Biochemist: The target is a glyoxalase from Bacillales: MELKHINLTVDNIGETREFLQTYFDFTLKTEAGKNPEVLLGKDGFILTLMQGKDVSYPKTFHIGFPQKSKEDVDNIHTSLKVAGYKVPDPKVTPHGYTFYIKAPGNFMIEVLAFI

The starting design is a 63-residue minibinder: QKLDFKVIFFRRNVVTFYLDFKGKKYLVQFNKLKGISIASDEDVSEVREFLQENWDEIMERAQ

Modelled complex:
Amino acid sequence: MELKHINLTVDNIGETREFLQTYFDFTLKTEAGKNPEVLLGKDGFILTLMQGKDVSYPKTFHIGFPQKSKEDVDNIHTSLKVAGYKVPDPKVTPHGYTFYIKAPGNFMIEVLAFI
Amino acid sequence: QKLDFKVIFFRRNVVTFYLDFKGKKYLVQFNKLKGISIASDEDVSEVREFLQENWDEIMERAQ
């Protein structure tokens, strides 16, 4: 059994989708402006974005994107920083070399390389 | 003179690279929707102009 689908409710589907398409390898499967929008990730993963109002998440809620190397983590971090996103520097943790970014949909994303 | 750059992040809508221009290194991002971002506190008008003139070559070589 594989986890292959998550739905995330956001208050701005379009902005969240554009962010995920740009930096996290998602493609839009539905027409833009639908509720929900359906995004396809790697290996057939399905992310749906559903319209909500005043959406917030528990402080520790996040979704993770493991990278092949520390260099890949640094390159994504640098790319987000140049674009003007607020991205704390990556740190070594028991889980690996990681940083977090708040997506436009208000959920946290973890970008990490396992050590 | 020469277009001298190193890509660090390449996706369908965005490319991030280091550019060597007139003896200085610049961190640059091309975004299809938002345009050119350059990480600098200095006046980057000349660098931006150079990047705009070389856009097609940069996108071709970055693939």

Where do they meet?

Structural biologist: Mainly along target helices bearing Glu18 to Tyr23 and Asn75 to Ala83. On the binder's first strand, Ile8 meets target Asn75 and Thr78, Phe9 lies against target Tyr23, Ile76 and Ser79, and Arg11 forms a salt bridge with target Asp25. Binder Val14, Thr16, Leu27 and Gln29 add contacts from the next two strands. Every structure and binding effect here is computed, not measured.

Biochemist: Each round edits the best design so far, our baseline. What does I8W/Q29D do to the interaction?

Structural biologist: It is predicted to loosen it. Trp8 keeps target Thr78 but loses isoleucine's packing and backbone hydrogen bond with Asn75. Asp29, shorter than glutamine, bonds to target Ser79 but no longer to Tyr23. Binder Phe9 also leaves its partners for target Asn75, suggesting a wider disturbance.

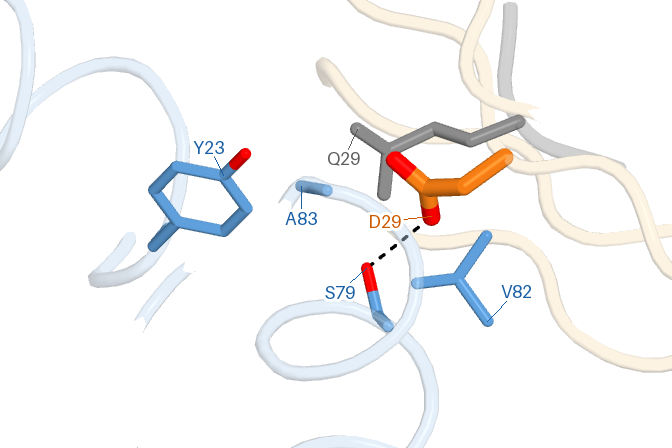
Q29D beside target Tyr23, Ser79 and Val82, with the old side chain gray, the new one orange and target residues blue. Dashes in these pictures mark polar contacts in a single prediction; the text counts only contacts that most of the models share.

Biochemist: Is F9I/Q29M expected to keep, gain or lose binding?

Structural biologist: It is likely to lose a great deal, and no reliable bound arrangement emerges. Isoleucine removes the ring lying against target Tyr23 and Ile76, while methionine cannot reproduce Gln29's hydrogen bonds to target Tyr23 and the Ser79 backbone. Either loss could be responsible.

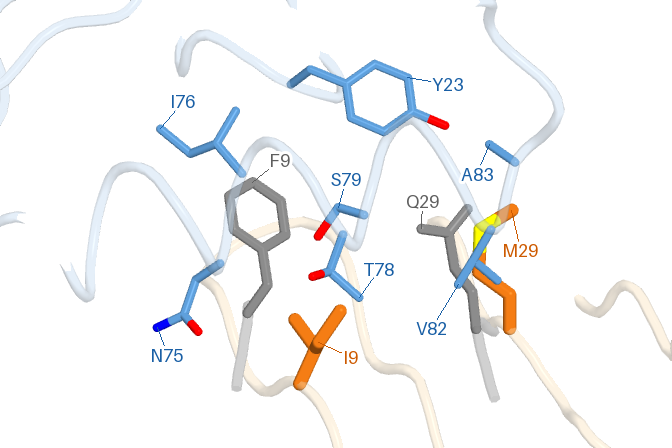
F9I/Q29M with target Tyr23, Ile76, Ser79 and Val82.

Biochemist: How does A39E/E60R compare with the baseline?

Structural biologist: It probably matches it, so neither edit is kept. In a binder loop, Ala39 grazes target Val82, and glutamate only brushes that residue and Lys81. Binder position 60, on the helix, makes no lasting target contact with either charge.

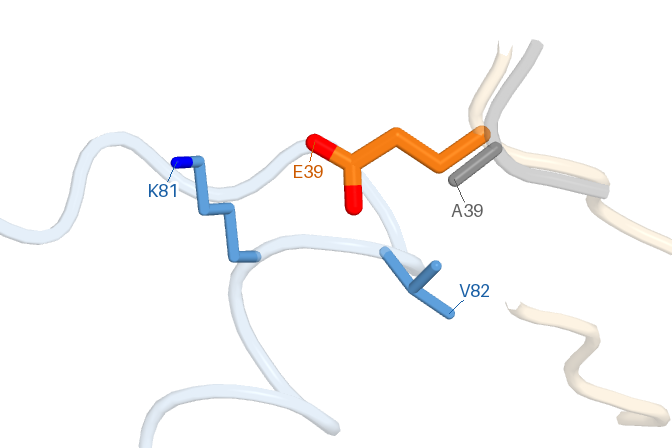
A39E near target Lys81 and Val82.

Biochemist: Is binding lower or higher after L33F/A39P?

Structural biologist: Neither; it is predicted to be essentially the same. Both loop positions move from glancing contact to packing, Phe33 against target Glu18 and Gln21, and Pro39 against target Val82. Binder Asn13 gains a hydrogen bond and Arg11 loses some packing. The added contact brings no evident net benefit, and the baseline stays.

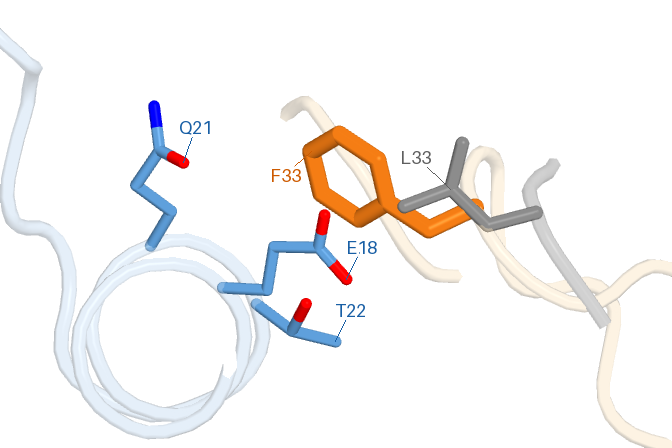
L33F beside target Glu18, Gln21 and Thr22.

Biochemist: What would you expect F9T/R11N/K34V/S37Y to do to binding strength?

Structural biologist: Probably weaken it greatly; the binder cannot be placed with confidence. The first strand loses its aromatic ring and the charge that pairs with target Asp25. Those seem likelier causes than replacing fourth-strand Lys34 and Ser37, which only skim the target, but the effects aren't separated.

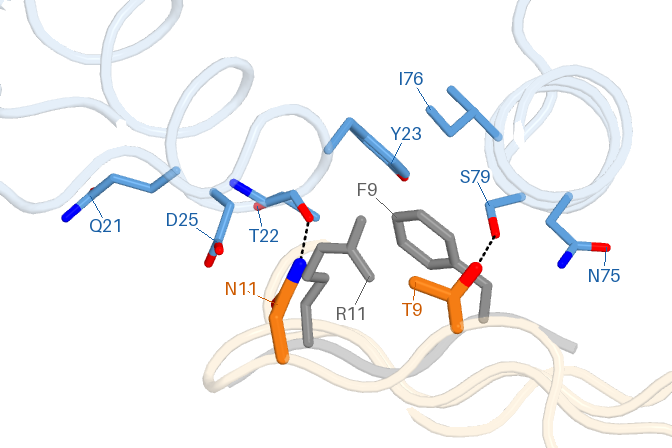
F9T/R11N with target Tyr23, Asp25, Ile76 and Ser79.

Biochemist: What does S37A do to the interaction?

Structural biologist: Nothing notable; the modelled interaction holds, and the edit isn't kept. Serine and alanine both just graze target Val82, so the hydroxyl appears dispensable.

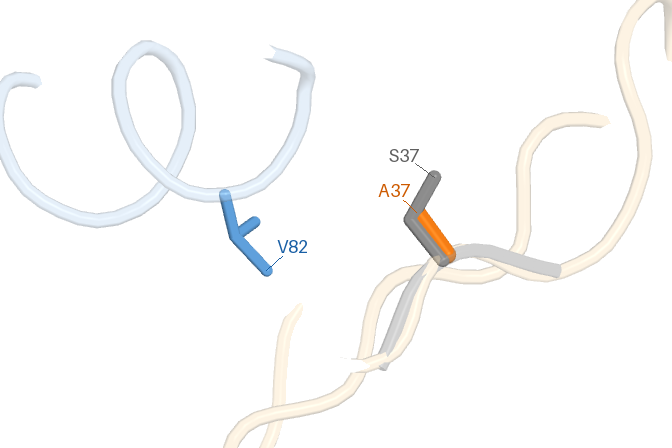
S37A next to target Val82.

Biochemist: Should N13Y keep, gain or lose binding?

Structural biologist: It is likely to gain binding, and it becomes the baseline. Asn13, in a binder loop, scarcely reaches target Thr22, whereas tyrosine rests against both Gln21 and Thr22. Its broad ring plausibly covers helix surface that asparagine leaves exposed. Meanwhile, binder Leu33 settles against target Glu18, and binder Ile8 stops packing against target Asn75.

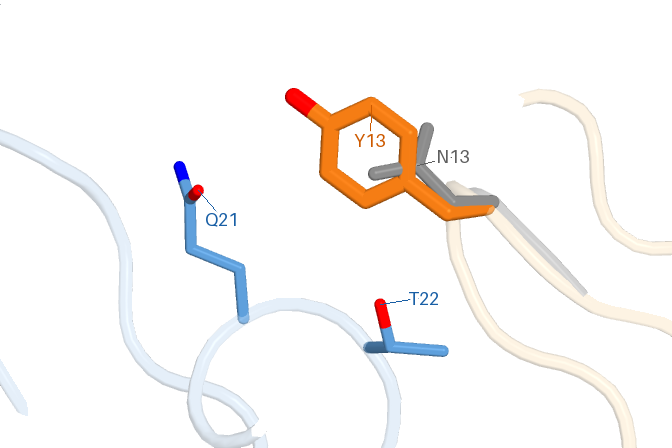
N13Y beside target Gln21 and Thr22.

Biochemist: Evaluate R11H/R12S/T16H/S37Y against that baseline.

Structural biologist: It probably underperforms by a wide margin, with no dependable complex to inspect. Histidine is shorter than Arg11 and mostly uncharged, a poor substitute opposite target Asp25. Another replaces Thr16, which packs and hydrogen-bonds with target Ser79. Binder Arg12 and Ser37 have little contact to lose, though a bulky tyrosine could interfere.

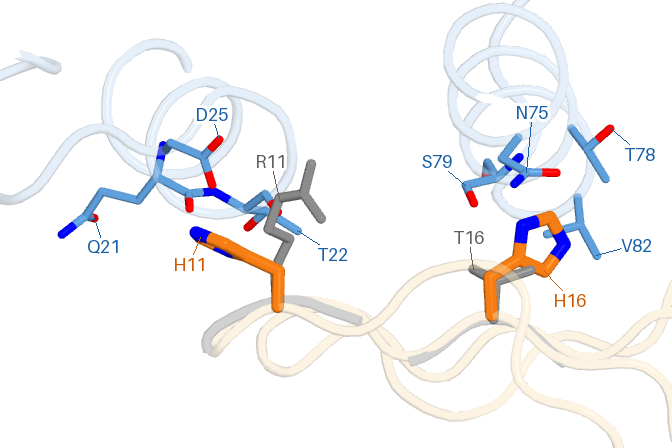
R11H/T16H laid onto the earlier design's pose, near target Asp25 and Ser79.

Biochemist: Is binding lower or higher with F9L/L27K/L33I/S37N?

Structural biologist: Much lower in the prediction, and the placement is uncertain. Besides removing the Phe9 ring, this puts a charge where binder Leu27 covers target Thr78 and Val82, which may suit that largely nonpolar patch poorly. The edits near target Glu18 and Ala83, at binder positions 33 and 37, could also contribute.

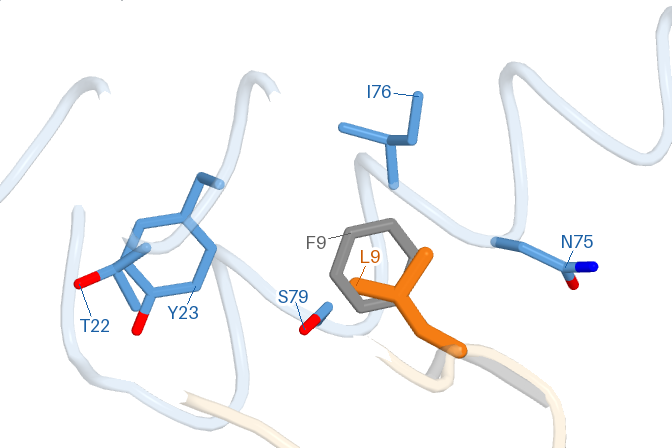
F9L among target Tyr23, Ile76 and Ser79.

Biochemist: What should R11H/R12S/T16Y/N31H do to binding strength, if anything?

Structural biologist: Probably weaken it sharply, again without a trustworthy pose. The arginine that pairs with target Asp25 is gone, and rings replace compact Thr16, beside target Ser79, and Asn31, near target Thr22 and Tyr23. Lost charge pairing and crowding are plausible causes.

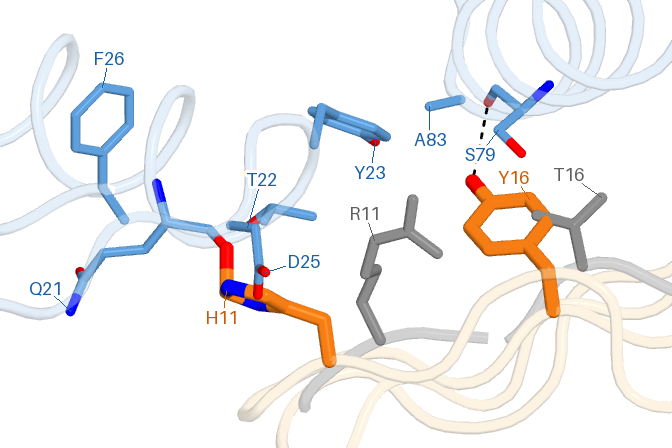
R11H/T16Y with target Tyr23, Asp25 and Ser79.

Biochemist: Say what L27F/S37R does to the interaction.

Structural biologist: It loosens the modelled interaction. Phe27 covers target Thr78 and Val82, as leucine does. Arg37 reaches further than serine, bonding to the target's Val82 backbone and touching Ala83. However, binder Arg11 and Gln29 lose packing against target Asp25 and Tyr23, respectively, so the added bulk may unsettle the sheet's fit.

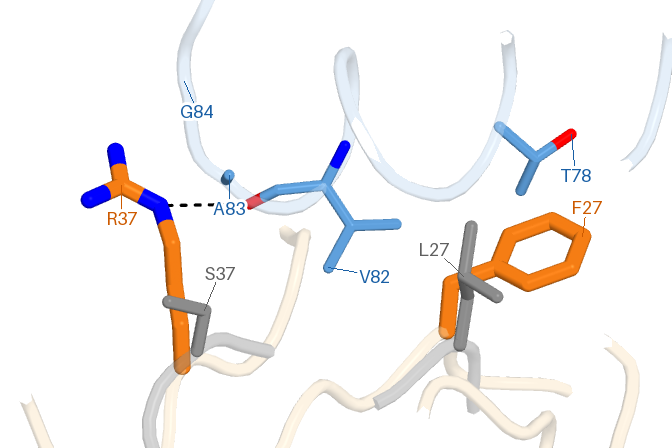
L27F/S37R beside target Thr78, Val82 and Ala83.

Biochemist: Would I8L/F9E/L27A/L33F keep, gain or lose binding?

Structural biologist: It is likely to lose binding. Leu8 retains the backbone bond to target Asn75, and Phe33 the contact with target Glu18. Glu9 hydrogen-bonds to target Ser79 but abandons Tyr23, while Ala27 hardly reaches target Thr78 and Val82. Reduced nonpolar packing may outweigh the gains, which include a salt bridge from binder Lys6 to target Glu71.

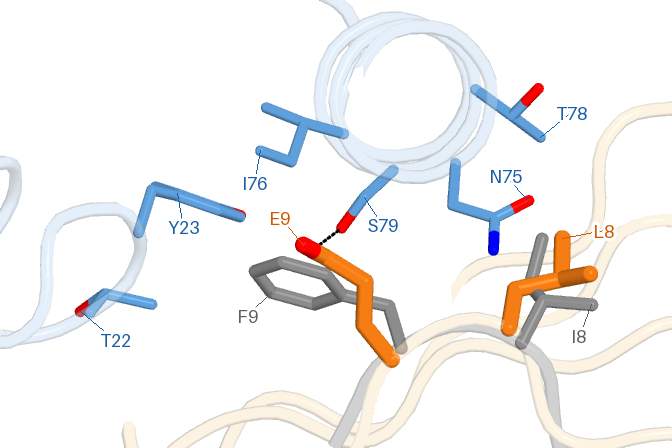
I8L/F9E with target Tyr23, Asn75, Ile76, Thr78 and Ser79.

Biochemist: How does V28A/L33F fare against the baseline?

Structural biologist: It probably outperforms it, and both edits carry forward. Third-strand Val28 has no stable target contact, and alanine only brushes target Val82. Phe33 lies against target Glu18, as leucine does, while binder Arg11 loses packing with target Asp25. These contacts don't explain the gain, and neither edit can claim it alone.

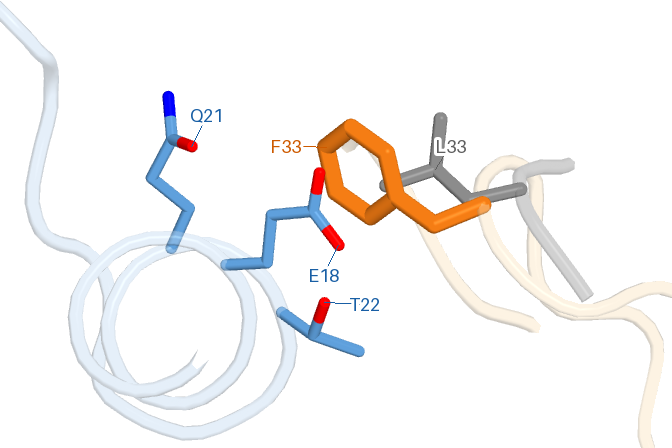
L33F near target Glu18, Gln21 and Thr22.

Biochemist: Is binding lower or higher after V14A?

Structural biologist: Higher, by prediction, so Ala14 joins the baseline. On the second strand, valine presses against target Thr22, while alanine scarcely touches it. A smaller side chain may let the neighbouring residues sit more comfortably against the helix, although the contacts don't establish that.

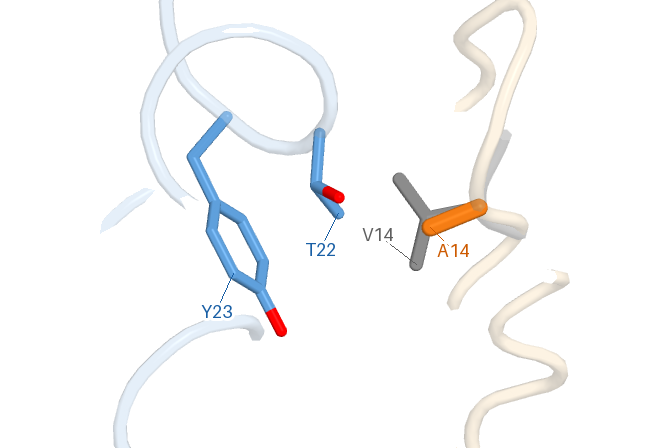
V14A opposite target Thr22 and Tyr23.

Biochemist: What do you expect Y13N/A14V/F33R/S45T to do to binding?

Structural biologist: Probably weaken it. Asn13 gives up tyrosine's contacts with target Gln21 and Thr22, and Val14 restores bulk against target Thr22 and Tyr23. Arg33 forms a salt bridge with target Glu18 but loses Gln21, and binder helix position 45 stays out of contact. Undoing two favorable edits is the simplest explanation.

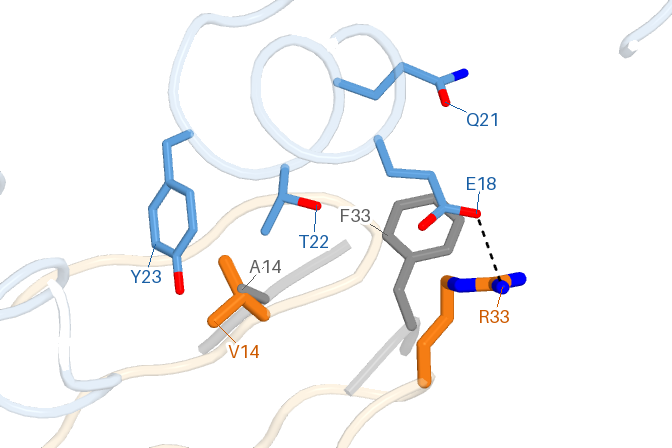
A14V/F33R with target Glu18, Gln21, Thr22 and Tyr23.

Biochemist: What does Y18N/K22R/F30L/A39L do to the interaction?

Structural biologist: It is predicted to tighten it, and all four enter the baseline. Leu39 extends alanine's contact with target Val82 to Lys81, whose long hydrocarbon stem can suit a nonpolar neighbour. Binder Ile8 and Ser37 gain packing, while Gln29 loses it at target Val82. The other edited positions make no persistent target contact but could reshape the binder, so leucine can't take sole credit.

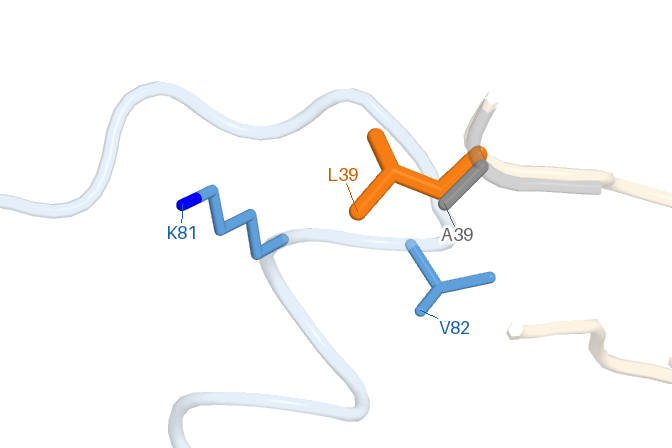
A39L beside target Lys81 and Val82.

Biochemist: Is F9L alone expected to keep, gain or lose binding?

Structural biologist: Likely to lose it to some degree. Leucine keeps target Ile76 and picks up Asn75, but lets go of Tyr23 and Ser79. New contacts from binder Arg11 and Gln29 don't prevent a clear predicted drop. The ring's reach and flat shape seem to matter beyond hydrophobicity.

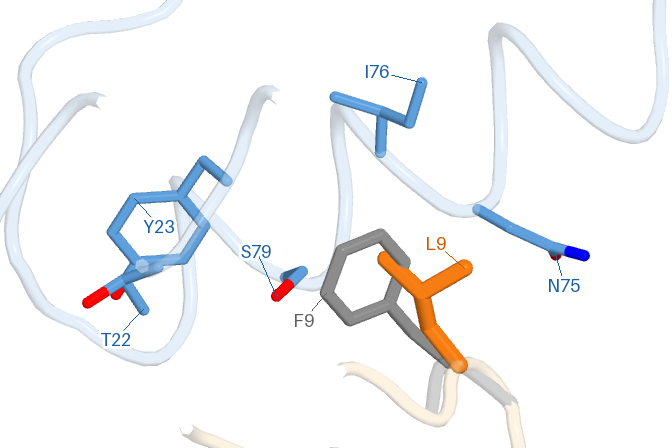
F9L with target Tyr23, Asn75, Ile76 and Ser79.

Biochemist: How does N31V compare with the baseline?

Structural biologist: It probably underperforms. Third-strand Asn31 lightly touches target Thr22 and Tyr23; valine packs against Thr22, and binder Gln29 regains target Val82. The contacts offer no clear cause, though branched bulk near Thr22 may be unwelcome, as at binder position 14.

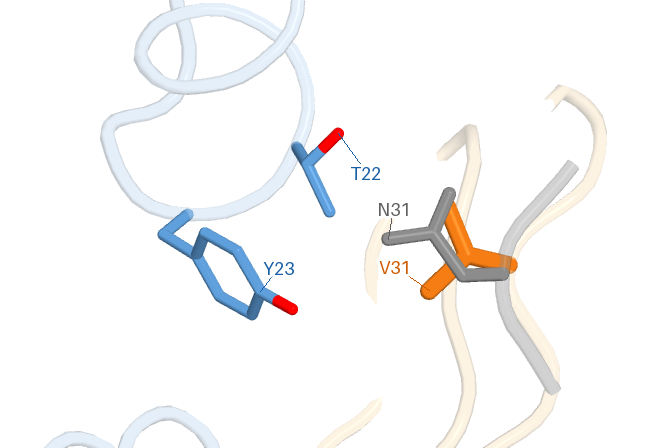
N31V near target Thr22 and Tyr23.

Biochemist: Which design comes out best overall?

Structural biologist: The one carrying N13Y/V14A/Y18N/K22R/V28A/F30L/L33F/A39L. Its interface is confidently modelled, and it is predicted to bind far better than the start: QKLDFKVIFFRRYAVTFNLDFRGKKYLAQLNKFKGISILSDEDVSEVREFLQENWDEIMERAQ

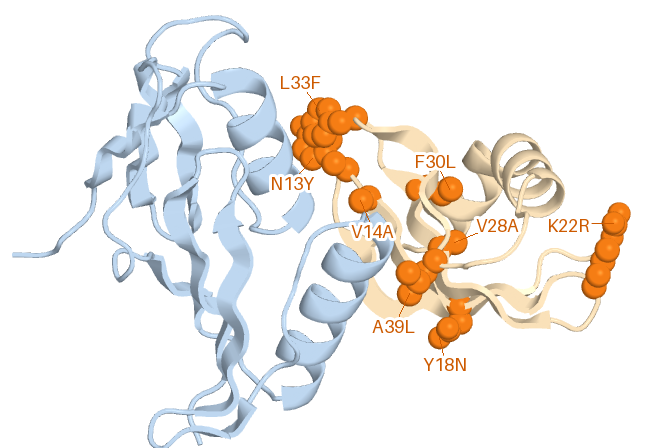
The final complex, with the target pale blue, the binder pale orange and side chains that differ from the start as orange spheres.

Biochemist: So what does this target want from a binder?

Structural biologist: The predictions favor a sheet with aromatic Phe9 spanning target Tyr23, Ile76 and Ser79. Around it, they favor retaining the polar links: Ile8's backbone bond to target Asn75, Arg11's positive charge at target Asp25, compact Thr16 at target Ser79, and Gln29's amide between target Tyr23 and Ser79. Support for those links comes from combined edits.

Near target Gln21 and Thr22, single edits favor a ring at binder position 13, a small residue at 14, and asparagine over valine at 31. Less certainly, nonpolar Leu27, Phe33 and Leu39 suit the surfaces at target Thr78, Glu18 and Lys81, respectively. The predictions discourage replacing the binder's Phe9, removing the charge at 11, or putting bulk at 16 or 37, and they show no automatic reward for extra contacts.